The target is a response regulator from Mucilaginibacter, possibly a single domain of it: MKNRILLIDDDKLTLSITSLILEKRGYVIKRHERVEGIYDAIEEFEPHLIILDARLPDGDGREVCRDIKLNTNLQHIQVIMCSGLMDIMESYNQQGPPDGVIPRPFDMDQFLNLIHNKLPLAA

The starting binder is a nanobody, numbered sequentially along its chain: EVQLAESGGGLVEPGGSLRLSCAASGRISSIRYMGWGRQAPGKQRELVATIFDDGITYYVDSVKGRFTISRDNAKNTVYLQMNSLKPEDTAVYYCNAGATLRDGNSSSSWGQGTQVTVSS

Modelled complex:
């Protein structure tokens, strides 16, 4: 059973490159570009991990992280914030903080290792 | 609340080295991140280096390759090794930490700062 990762970022090039790299690692990827429709995407895709940008065209991803982590039906989903350093440090100071962070610009090896460490091994 | 104790600042010639340390204390359940910011006279404070509880590190571009952040989790202590120091590194360096406290609340703190002066 392959782990499912929902990538939420409005940068199409970043999404494309990141998706390709993660798919080569055996992950199943769904891409999403805005706040609108995130919860429908979660319901349809059932991700194990969400990688979430704080700055989206129609809202603040940090608020989405908070709402997920405070929702008893969704809090089991791992959330990594991937954004500018100040945005991710502020996300740690909120209710419902992320499970991990990657400040931009990021080291690809650190990024891949973090993702691996957040996902349970399939038995 | 998190209390921060910085040390290691001083006066050094260009090309020299300094090592800053900062110990966190209080009723801490877990440290989420520790690091340093700096503020030069007449400038805004900038974040310099951060180490997160997941092991991820961040450096501002102007210090990459010269500064190294590290931690000792047993002591809740972070270190900043500053090599090849330049006059533009002159600033007050502030320790910073974000933590989850034993009561479950989040807290972030800045230290009182330590002066680093690079001058011939």
């Amino acid at each position: 059973m392959k782990n499912r990762i929902l990538l939420i970022d409005d940068d199409k090039l970043t999404l494309s490159i990141t998706s390709l790299i993660l798919e080569k690692r055996g992950y199943v990827i769904k891409r999403h570009e805005r706040v609108e429709g995130i919860y429908d995407a979660i319901e349809e895709f059932e991700p194990h991990l969400i990688i979430l940008d704080a700055r989206l065209p129609d809202g603040d991803g940090r608020e989405v992280c908070r709402d997920i982590k405070l929702n008893t039906n969704l809090q089991h989903i791992q959330v990594i914030m991937c954004s500018g350093l100040m945005d991710i440090m502020e996300s740690y100071n909120q209710q419902g903080p992320p499970d991990g962070v990657i400040p931009r610009p990021f080291d690809m090896d650190q990024f891949l290792n973090l993702i691996h460490n957040k996902l349970p091994l399939a038995a | 609340e998190v209390q921060l104790a910085e040390s290691g600042g001083g006066l050094v010639e260009p090309g020299g080295s300094l090592r800053l340390s900062c110990a966190a204390s209080g009723r801490i359940s877990s440290i989420r991140y520790m690091g340093w910011g700096r503020q030069a006279p007449g400038k805004q404070r900038e974040l310099v280096a951060t180490i997160f509880d997941d092991g991820i590190t961040y450096y501002v571009d102007s210090v990459k390759g010269r500064f190294t952040i590290s931690r000792d989790n047993a002591k809740n202590t972070v270190y900043l090794q500053m090599n090849s120091l330049k006059p533009e590194d002159t600033a007050v360096y502030y320790c910073n930490a974000g933590a989850t406290l034993r009561d479950g609340n989040s807290s972030s703190s800045w230290g009182q700062g330590t002066q680093v002066t690079v001058s011939s």

The site combines a helical stretch of the target (Leu85, Ile88, Met89, Tyr92, Asn93), a strand running from Val101 to Pro103, and the helical residues Gln110 and Leu114. The binder initially covers much of it with CDR2, while CDR1 meets target Met89 and Tyr92 and CDR3 reaches target Asn93. Every structure and binding outcome here comes from computation, and none from measurement. Each round mutates the incumbent, the best binder up to that point.

Q: In round 1, does the p.Tyr58Leu + p.Ser108Asp variant lose predicted affinity for the target?

A: Yes, predicted affinity is lost, and the starting design stays. Binder Tyr58 in CDR2 lay against target Leu85 and Pro103, and binder Ser108 in CDR3 hydrogen-bonded to target Asn93. The variant cannot be placed reliably, so its contacts are unknown. Losing the ring or adding a charge could each be responsible.

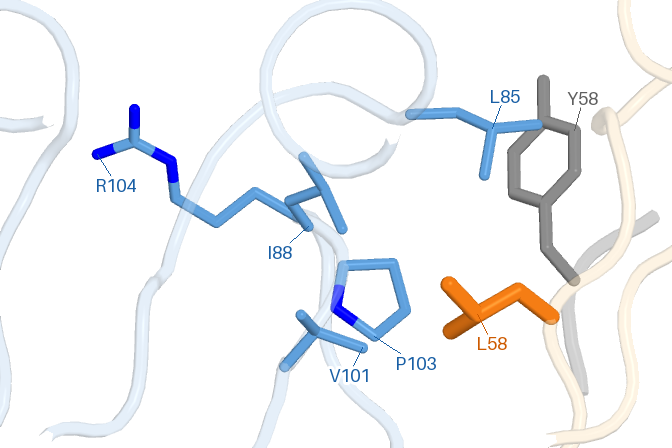
The p.Tyr58Leu mutation by target Leu85 and Pro103, with the old side chain gray, the new one orange and target residues blue. These views use one predicted model apiece and draw its polar contacts as dashes; the text goes by what most predictions agree on, which may be fewer bonds.

Q: In round 2, would p.Ser106Pro + p.Ser108Thr be expected to bind less well than the incumbent?

A: No, it is predicted to bind better, and it becomes the incumbent. In CDR3, binder Ser106 only grazed target Tyr92 and Asn93, whereas proline rests against target Asn93 and Gln94. Binder Thr108 gives up the serine's hydrogen bond and merely brushes target Asn93. Proline may add contact and stiffen the loop, but the pair shares the credit.

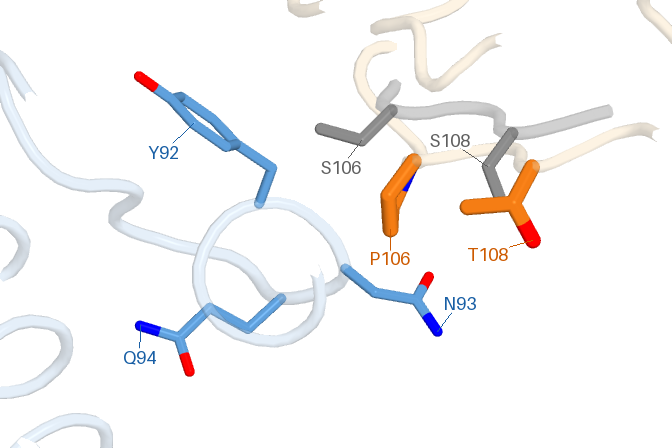
The p.Ser106Pro + p.Ser108Thr mutations with target Tyr92, Asn93 and Gln94.

Q: In round 3, does p.Phe52Trp + p.Asp54Gly retain, exceed or fall short of the incumbent's modelled binding?

A: It falls far short in the prediction and is dropped. Both positions are in CDR2. Binder Phe52 sat among target Leu85, Ile88, Met89, Tyr92 and Val101, while binder Asp54 hydrogen-bonded to the backbone of target Val101 and touched target Leu114. No dependable complex emerges. Tryptophan may be too bulky for that hydrophobic patch, though this round cannot separate the two mutations.

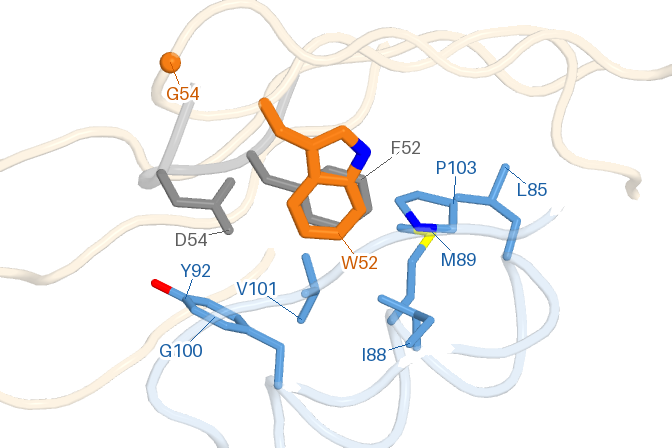
The p.Phe52Trp + p.Asp54Gly mutations with target Leu85, Ile88, Met89, Tyr92 and Val101.

Q: In round 4, how does p.Arg32His affect the binder?

A: It probably matches the incumbent in predicted binding, so arginine stays. Binder Arg32 in CDR1 touched target Tyr92 and Pro97, and histidine keeps only the tyrosine contact. A full positive charge seems unnecessary here.

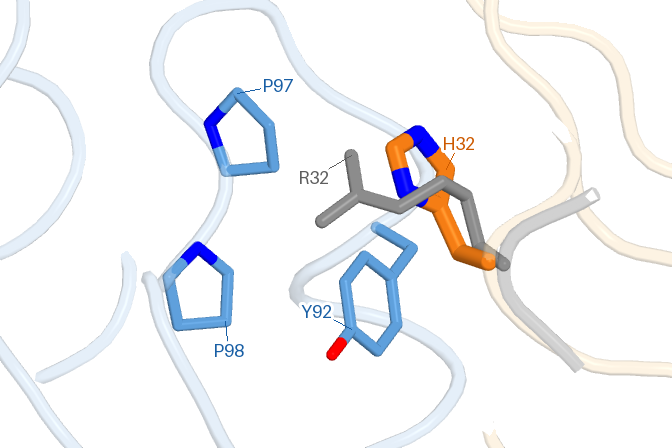
The p.Arg32His mutation with target Tyr92, Pro97 and Pro98.

Q: In round 5, does p.Arg32Asp + p.Phe52Trp cost predicted affinity?

A: Yes, a great deal, and the variant is discarded. Binder position 32, beside target Tyr92 and Pro97, reverses its charge, and the ring at binder position 52 grows again. The binding mode becomes uncertain. Tryptophan is common to this round and round 3, which makes it a suspect without clearing aspartate.

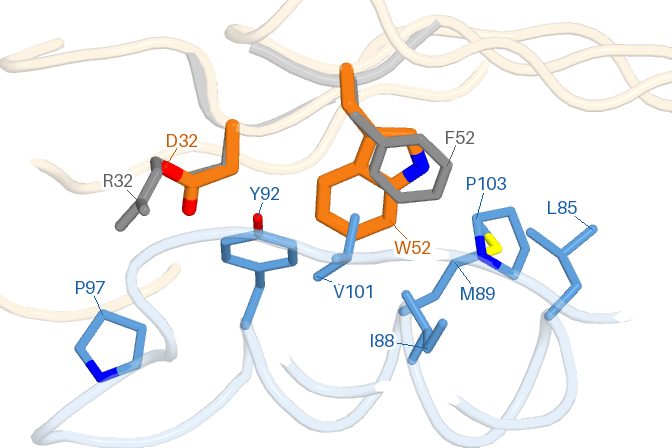
The p.Phe52Trp + p.Arg32Asp variant laid onto the earlier design's pose, with target Ile88, Met89, Tyr92 and Pro97.

Q: In round 6, would p.Arg32His + p.Gly98Asn + p.Thr100Val + p.Arg102Tyr be expected to bind less well than the incumbent?

A: No, it is predicted to bind far better, and all four mutations carry forward. In CDR3, binder Gly98 had no lasting contact, but asparagine, whose amide can both donate and accept, hydrogen-bonds to target Asn93. Binder Thr108 now bonds to that residue too, and binder Thr50 meets target Met89. Binder His32 keeps the arginine's contacts with target Tyr92 and Pro97. Binder positions 100 and 102 make no consistent contact before or after. The new hydrogen bonds are a plausible cause, although no mutation is isolated here.

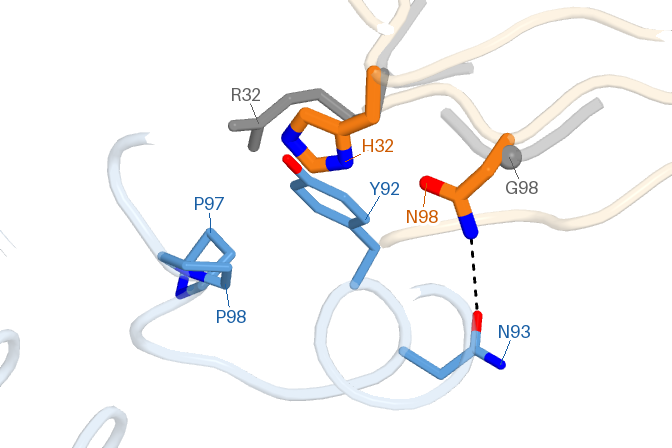
The p.Arg32His + p.Gly98Asn mutations with target Tyr92, Asn93 and Pro97.

Q: In round 7, does p.His32Phe + p.Asp54Ser retain, exceed or fall short of the incumbent's computed binding?

A: It is predicted to fall well short, and the incumbent stands. Binder Phe32 touches target Tyr92 but loses Pro97. Binder Ser54 lacks the aspartate's bond to the target Val101 backbone and hardly reaches target Leu114. Binder Thr50 also leaves target Met89. Which loss matters, if any, is unresolved.

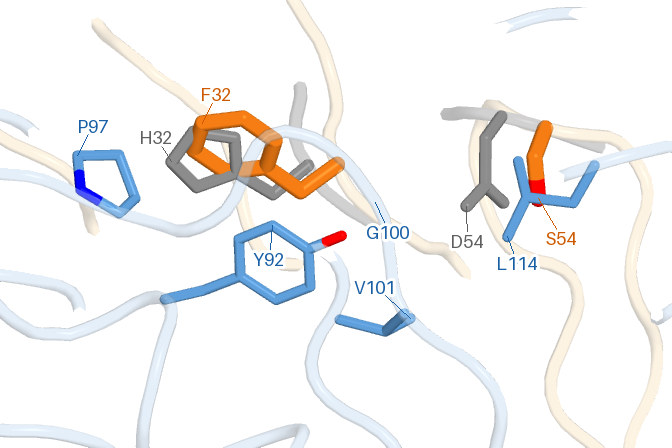
The p.His32Phe + p.Asp54Ser mutations with target Tyr92, Pro97, Val101 and Leu114.

Q: In round 8, what do p.Phe52Pro + p.Asp53Leu + p.Tyr58Phe + p.Pro106Phe do to the binder?

A: The variant is predicted to underperform the incumbent badly and is set aside. Binder Pro52 keeps only target Tyr92 from the phenylalanine's broad patch, and binder Leu53 loses the aspartate's faint touch on that tyrosine. Binder Phe58 holds target Leu85 and Pro103 and adds Ile88. Binder Phe106 trades target Asn93 for Pro97 and a backbone hydrogen bond to Gln95.

The whole binder shifts. Its His32, Asn96 and Asn98 find new hydrogen bonds, but its Thr50, Asp54 and Ile56 lose their hold on target Met89, Val101 and Pro103, respectively. Fresh polar contacts apparently cannot replace the hydrophobic centre.

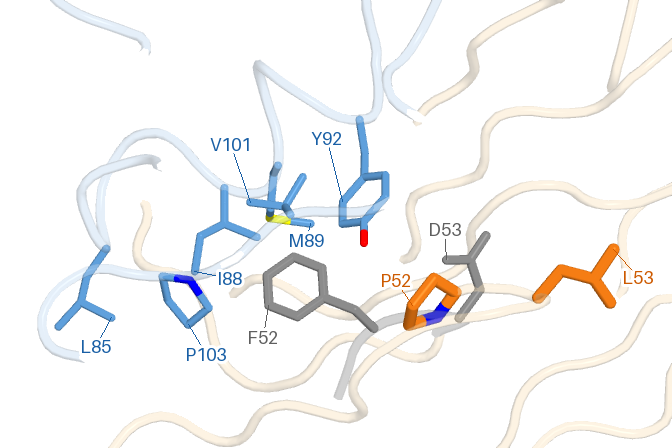
The p.Phe52Pro + p.Asp53Leu mutations with target Leu85, Ile88, Met89, Tyr92 and Pro103.

Q: In round 9, does p.Asn98Gly lose predicted affinity?

A: Yes, the predicted loss is large, so asparagine stays. Glycine has no side chain to bond with target Asn93. Binder Thr108 loses its bond to that residue as well, binder His32 leaves target Pro97, and binder Thr50 leaves target Met89. This lone reversal shows that binder Asn98 matters in the model, probably by steadying neighbouring contacts as well as making its own.

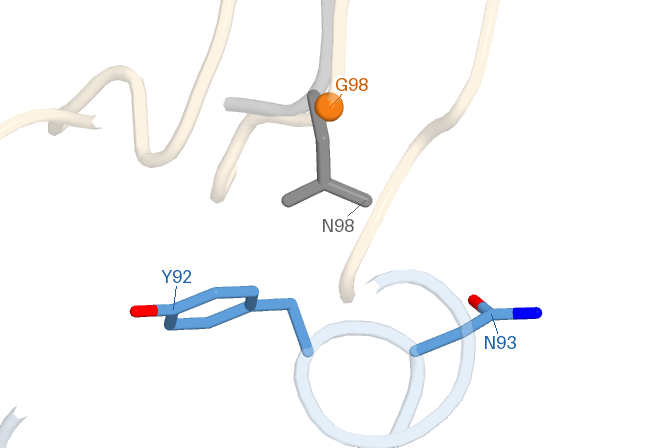
The p.Asn98Gly mutation with target Tyr92 and Asn93.

Q: In round 10, would p.Ile56Leu be expected to bind less well than the incumbent?

A: Yes, much less well by prediction, and isoleucine is kept. Binder Ile56 in CDR2 lay against target Pro103, Gln110 and Leu114, and leucine misses Leu114. The hydrogen bonds from binder Asp54 to target Val101 and from the binder Thr57 backbone to target Gln110 vanish, as does the contact of binder Thr50 with target Met89. Binder Pro106 gains target Gln94. Since the side chains are isomers, shape is the likely issue: isoleucine branches nearer the backbone and may seat the loop better.

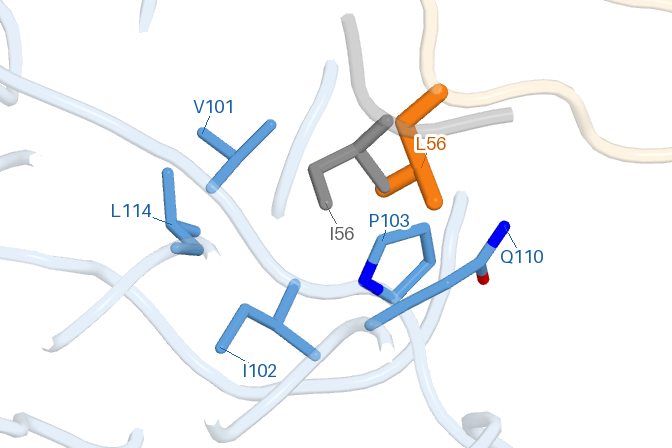
The p.Ile56Leu mutation with target Pro103, Gln110 and Leu114.

Q: In round 11, does p.Asn98Tyr + p.Pro106Ile retain, exceed or fall short of the incumbent's modelled binding?

A: It falls far short in the model and is dropped. Both original binder residues met target Asn93, one by hydrogen bond and one by close contact, and their bulkier replacements yield no trustworthy placement. Losing the amide fits round 9, but isoleucine may contribute.

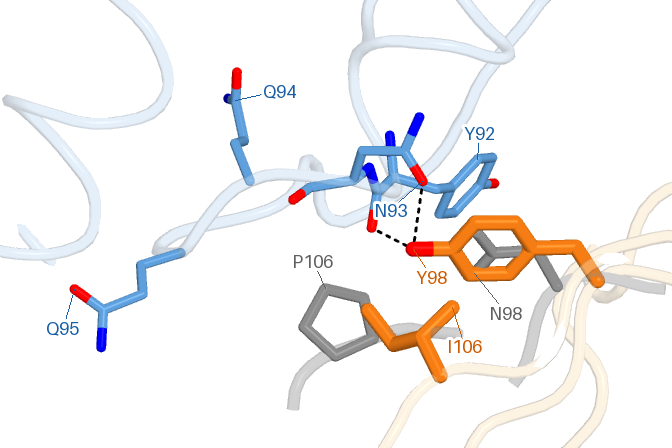
The p.Asn98Tyr + p.Pro106Ile mutations with target Tyr92, Asn93, Gln94 and Gln95.

Q: In round 12, how does p.Tyr58Lys affect the binder?

A: It probably underperforms the incumbent in predicted binding, so tyrosine remains. Lysine still touches target Leu85 and Pro103 and adds a hydrogen bond to the backbone of target Pro105, but the binder Thr57 backbone loses its bond to target Gln110. A flat ring may cover these nonpolar residues better than a flexible, charged chain.

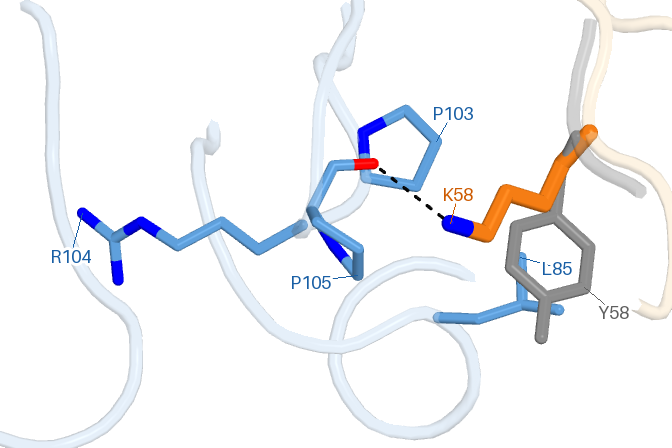
The p.Tyr58Lys mutation with target Leu85, Pro103, Arg104 and Pro105.

Q: In round 13, does p.Ile56Ser + p.Pro106Asn lose predicted affinity?

A: Yes, the predicted drop is steep, and neither mutation is kept. Polar side chains replace the binder's nonpolar contacts with target Pro103, Gln110 and Leu114 at position 56 and with target Asn93 at position 106. No convincing complex results. Serine is suspect given round 10, although it is not tested alone.

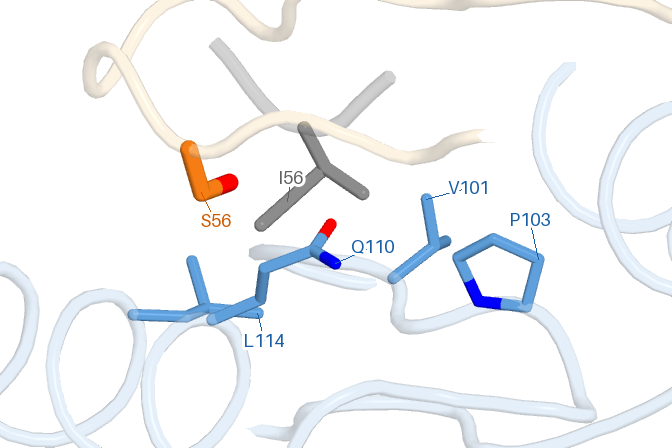
The p.Ile56Ser mutation with target Val101, Pro103, Gln110 and Leu114.

Q: In round 14, would p.Asp54Gly be expected to bind less well than the incumbent?

A: No, it is predicted to bind better and takes over as incumbent. Glycine surrenders the bond to the target Val101 backbone and the contact with target Leu114, and binder Thr50 leaves target Met89. In exchange, binder Ile56 reaches target Ile102 and binder Thr57 gains a further hydrogen bond to target Gln110. Glycine's backbone freedom, which serine lacks, may let CDR2 settle closer. This also points to tryptophan as the trouble in round 3, though the background differed.

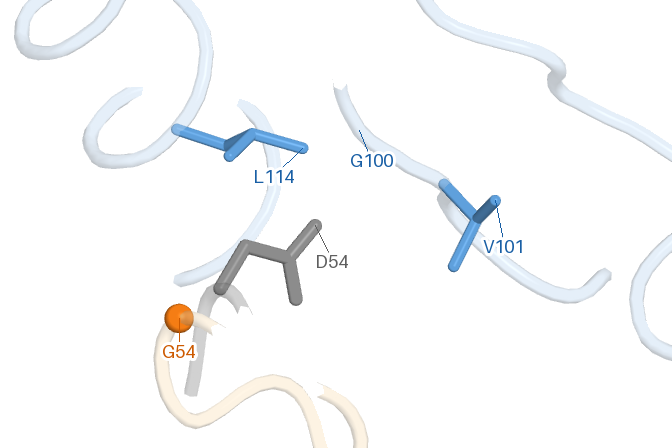
The p.Asp54Gly mutation with target Gly100, Val101 and Leu114.

Q: In round 15, does p.Tyr33Leu + p.Pro106Ser retain, exceed or fall short of the incumbent's computed binding?

A: It is predicted to fall far short and is rejected. Binder Tyr33 in CDR1 lay against target Met89 and Tyr92, good partners for an aromatic ring, and binder Pro106 against target Asn93. The variant's position on the target is uncertain, and either mutation could be at fault.

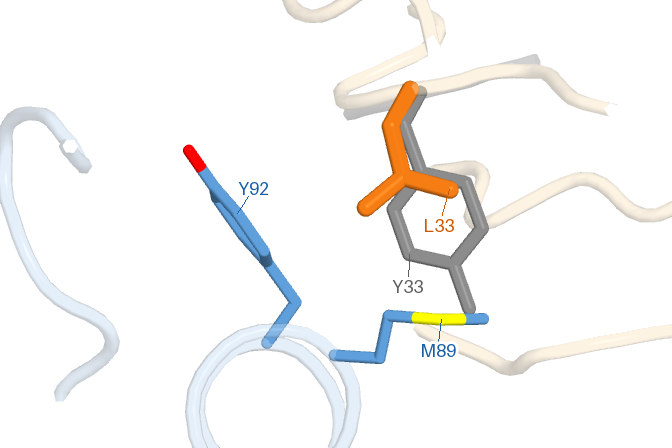
The p.Tyr33Leu mutation with target Met89 and Tyr92.

Q: In round 16, how do p.His32Tyr + p.Phe52Leu + p.Ile56Leu + p.Asn98Tyr affect the binder?

A: The variant is expected to underperform by a wide margin, and the incumbent stays. The mutations alter the binder's contact with target Tyr92, its central ring, its fit against target Ile102 and Leu114, and its bond to target Asn93. No reliable arrangement is found. Leucine at 56 and the loss of Asn98 were each costly alone, so little can be inferred about the other two.

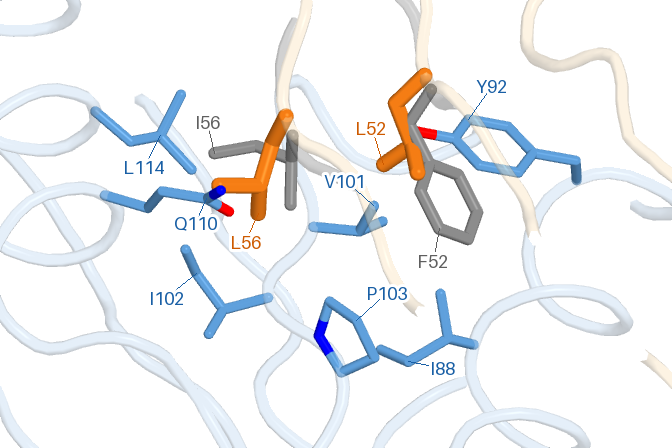
The p.Phe52Leu + p.Ile56Leu mutations, with the variant laid onto the earlier design's pose, by target Ile88, Tyr92, Pro103 and Leu114.

Q: In round 17, does p.Ser30Gly lose predicted affinity?

A: No, predicted affinity is preserved, and the incumbent keeps its serine. Neither residue at this binder CDR1 position makes a lasting contact with the target, which is consistent with the unchanged outcome.

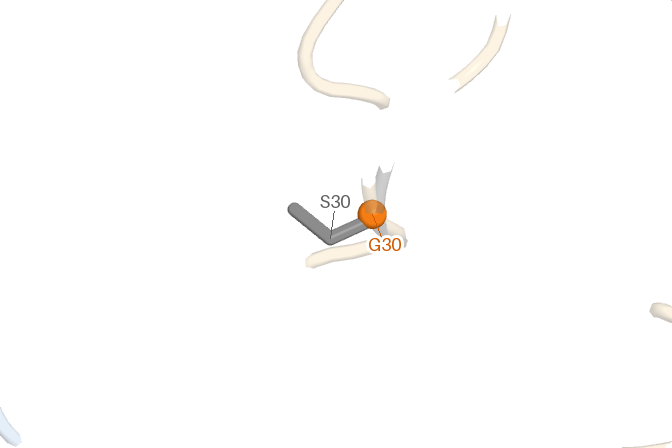
The p.Ser30Gly mutation, with no target residue near enough to draw.

The best design overall comes from round 14 and carries p.Arg32His + p.Asp54Gly + p.Gly98Asn + p.Thr100Val + p.Arg102Tyr + p.Ser106Pro + p.Ser108Thr. Its interface is confidently modelled, and it is predicted to bind far better than the start: EVQLAESGGGLVEPGGSLRLSCAASGRISSIHYMGWGRQAPGKQRELVATIFDGGITYYVDSVKGRFTISRDNAKNTVYLQMNSLKPEDTAVYYCNANAVLYDGNPSTSWGQGTQVTVSS

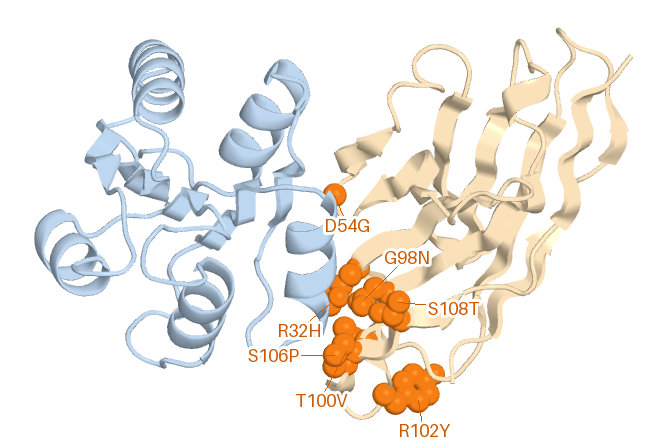
The final complex, with the target pale blue, the binder pale orange and side chains that differ from the start as orange spheres.

Against this target, the predictions favor aromatic cover for the hydrophobic patch. Binder Phe52 spans target Leu85, Ile88, Met89, Tyr92, Val101 and Pro103, supported by binder Tyr33, Tyr58 and framework Leu47. Every variant replacing one of those rings fares worse, though only position 58 is tested alone. Towards target Ile102, Gln110 and Leu114, the predictions favor a branched isoleucine at binder position 56, a hydrogen-bonding threonine at 57 and a flexible glycine at 54. At target Asn93 they favor an amide at binder position 98, accompanied by Pro106 and Thr108. Binder position 32 accepts histidine or arginine beside target Tyr92.

The changes to avoid are resizing binder Phe52, swapping Ile56 even for leucine, removing Asn98, and trading the ring at 58 for lysine. An extra hydrogen bond is no guarantee of a predicted gain when it disturbs the fit around it.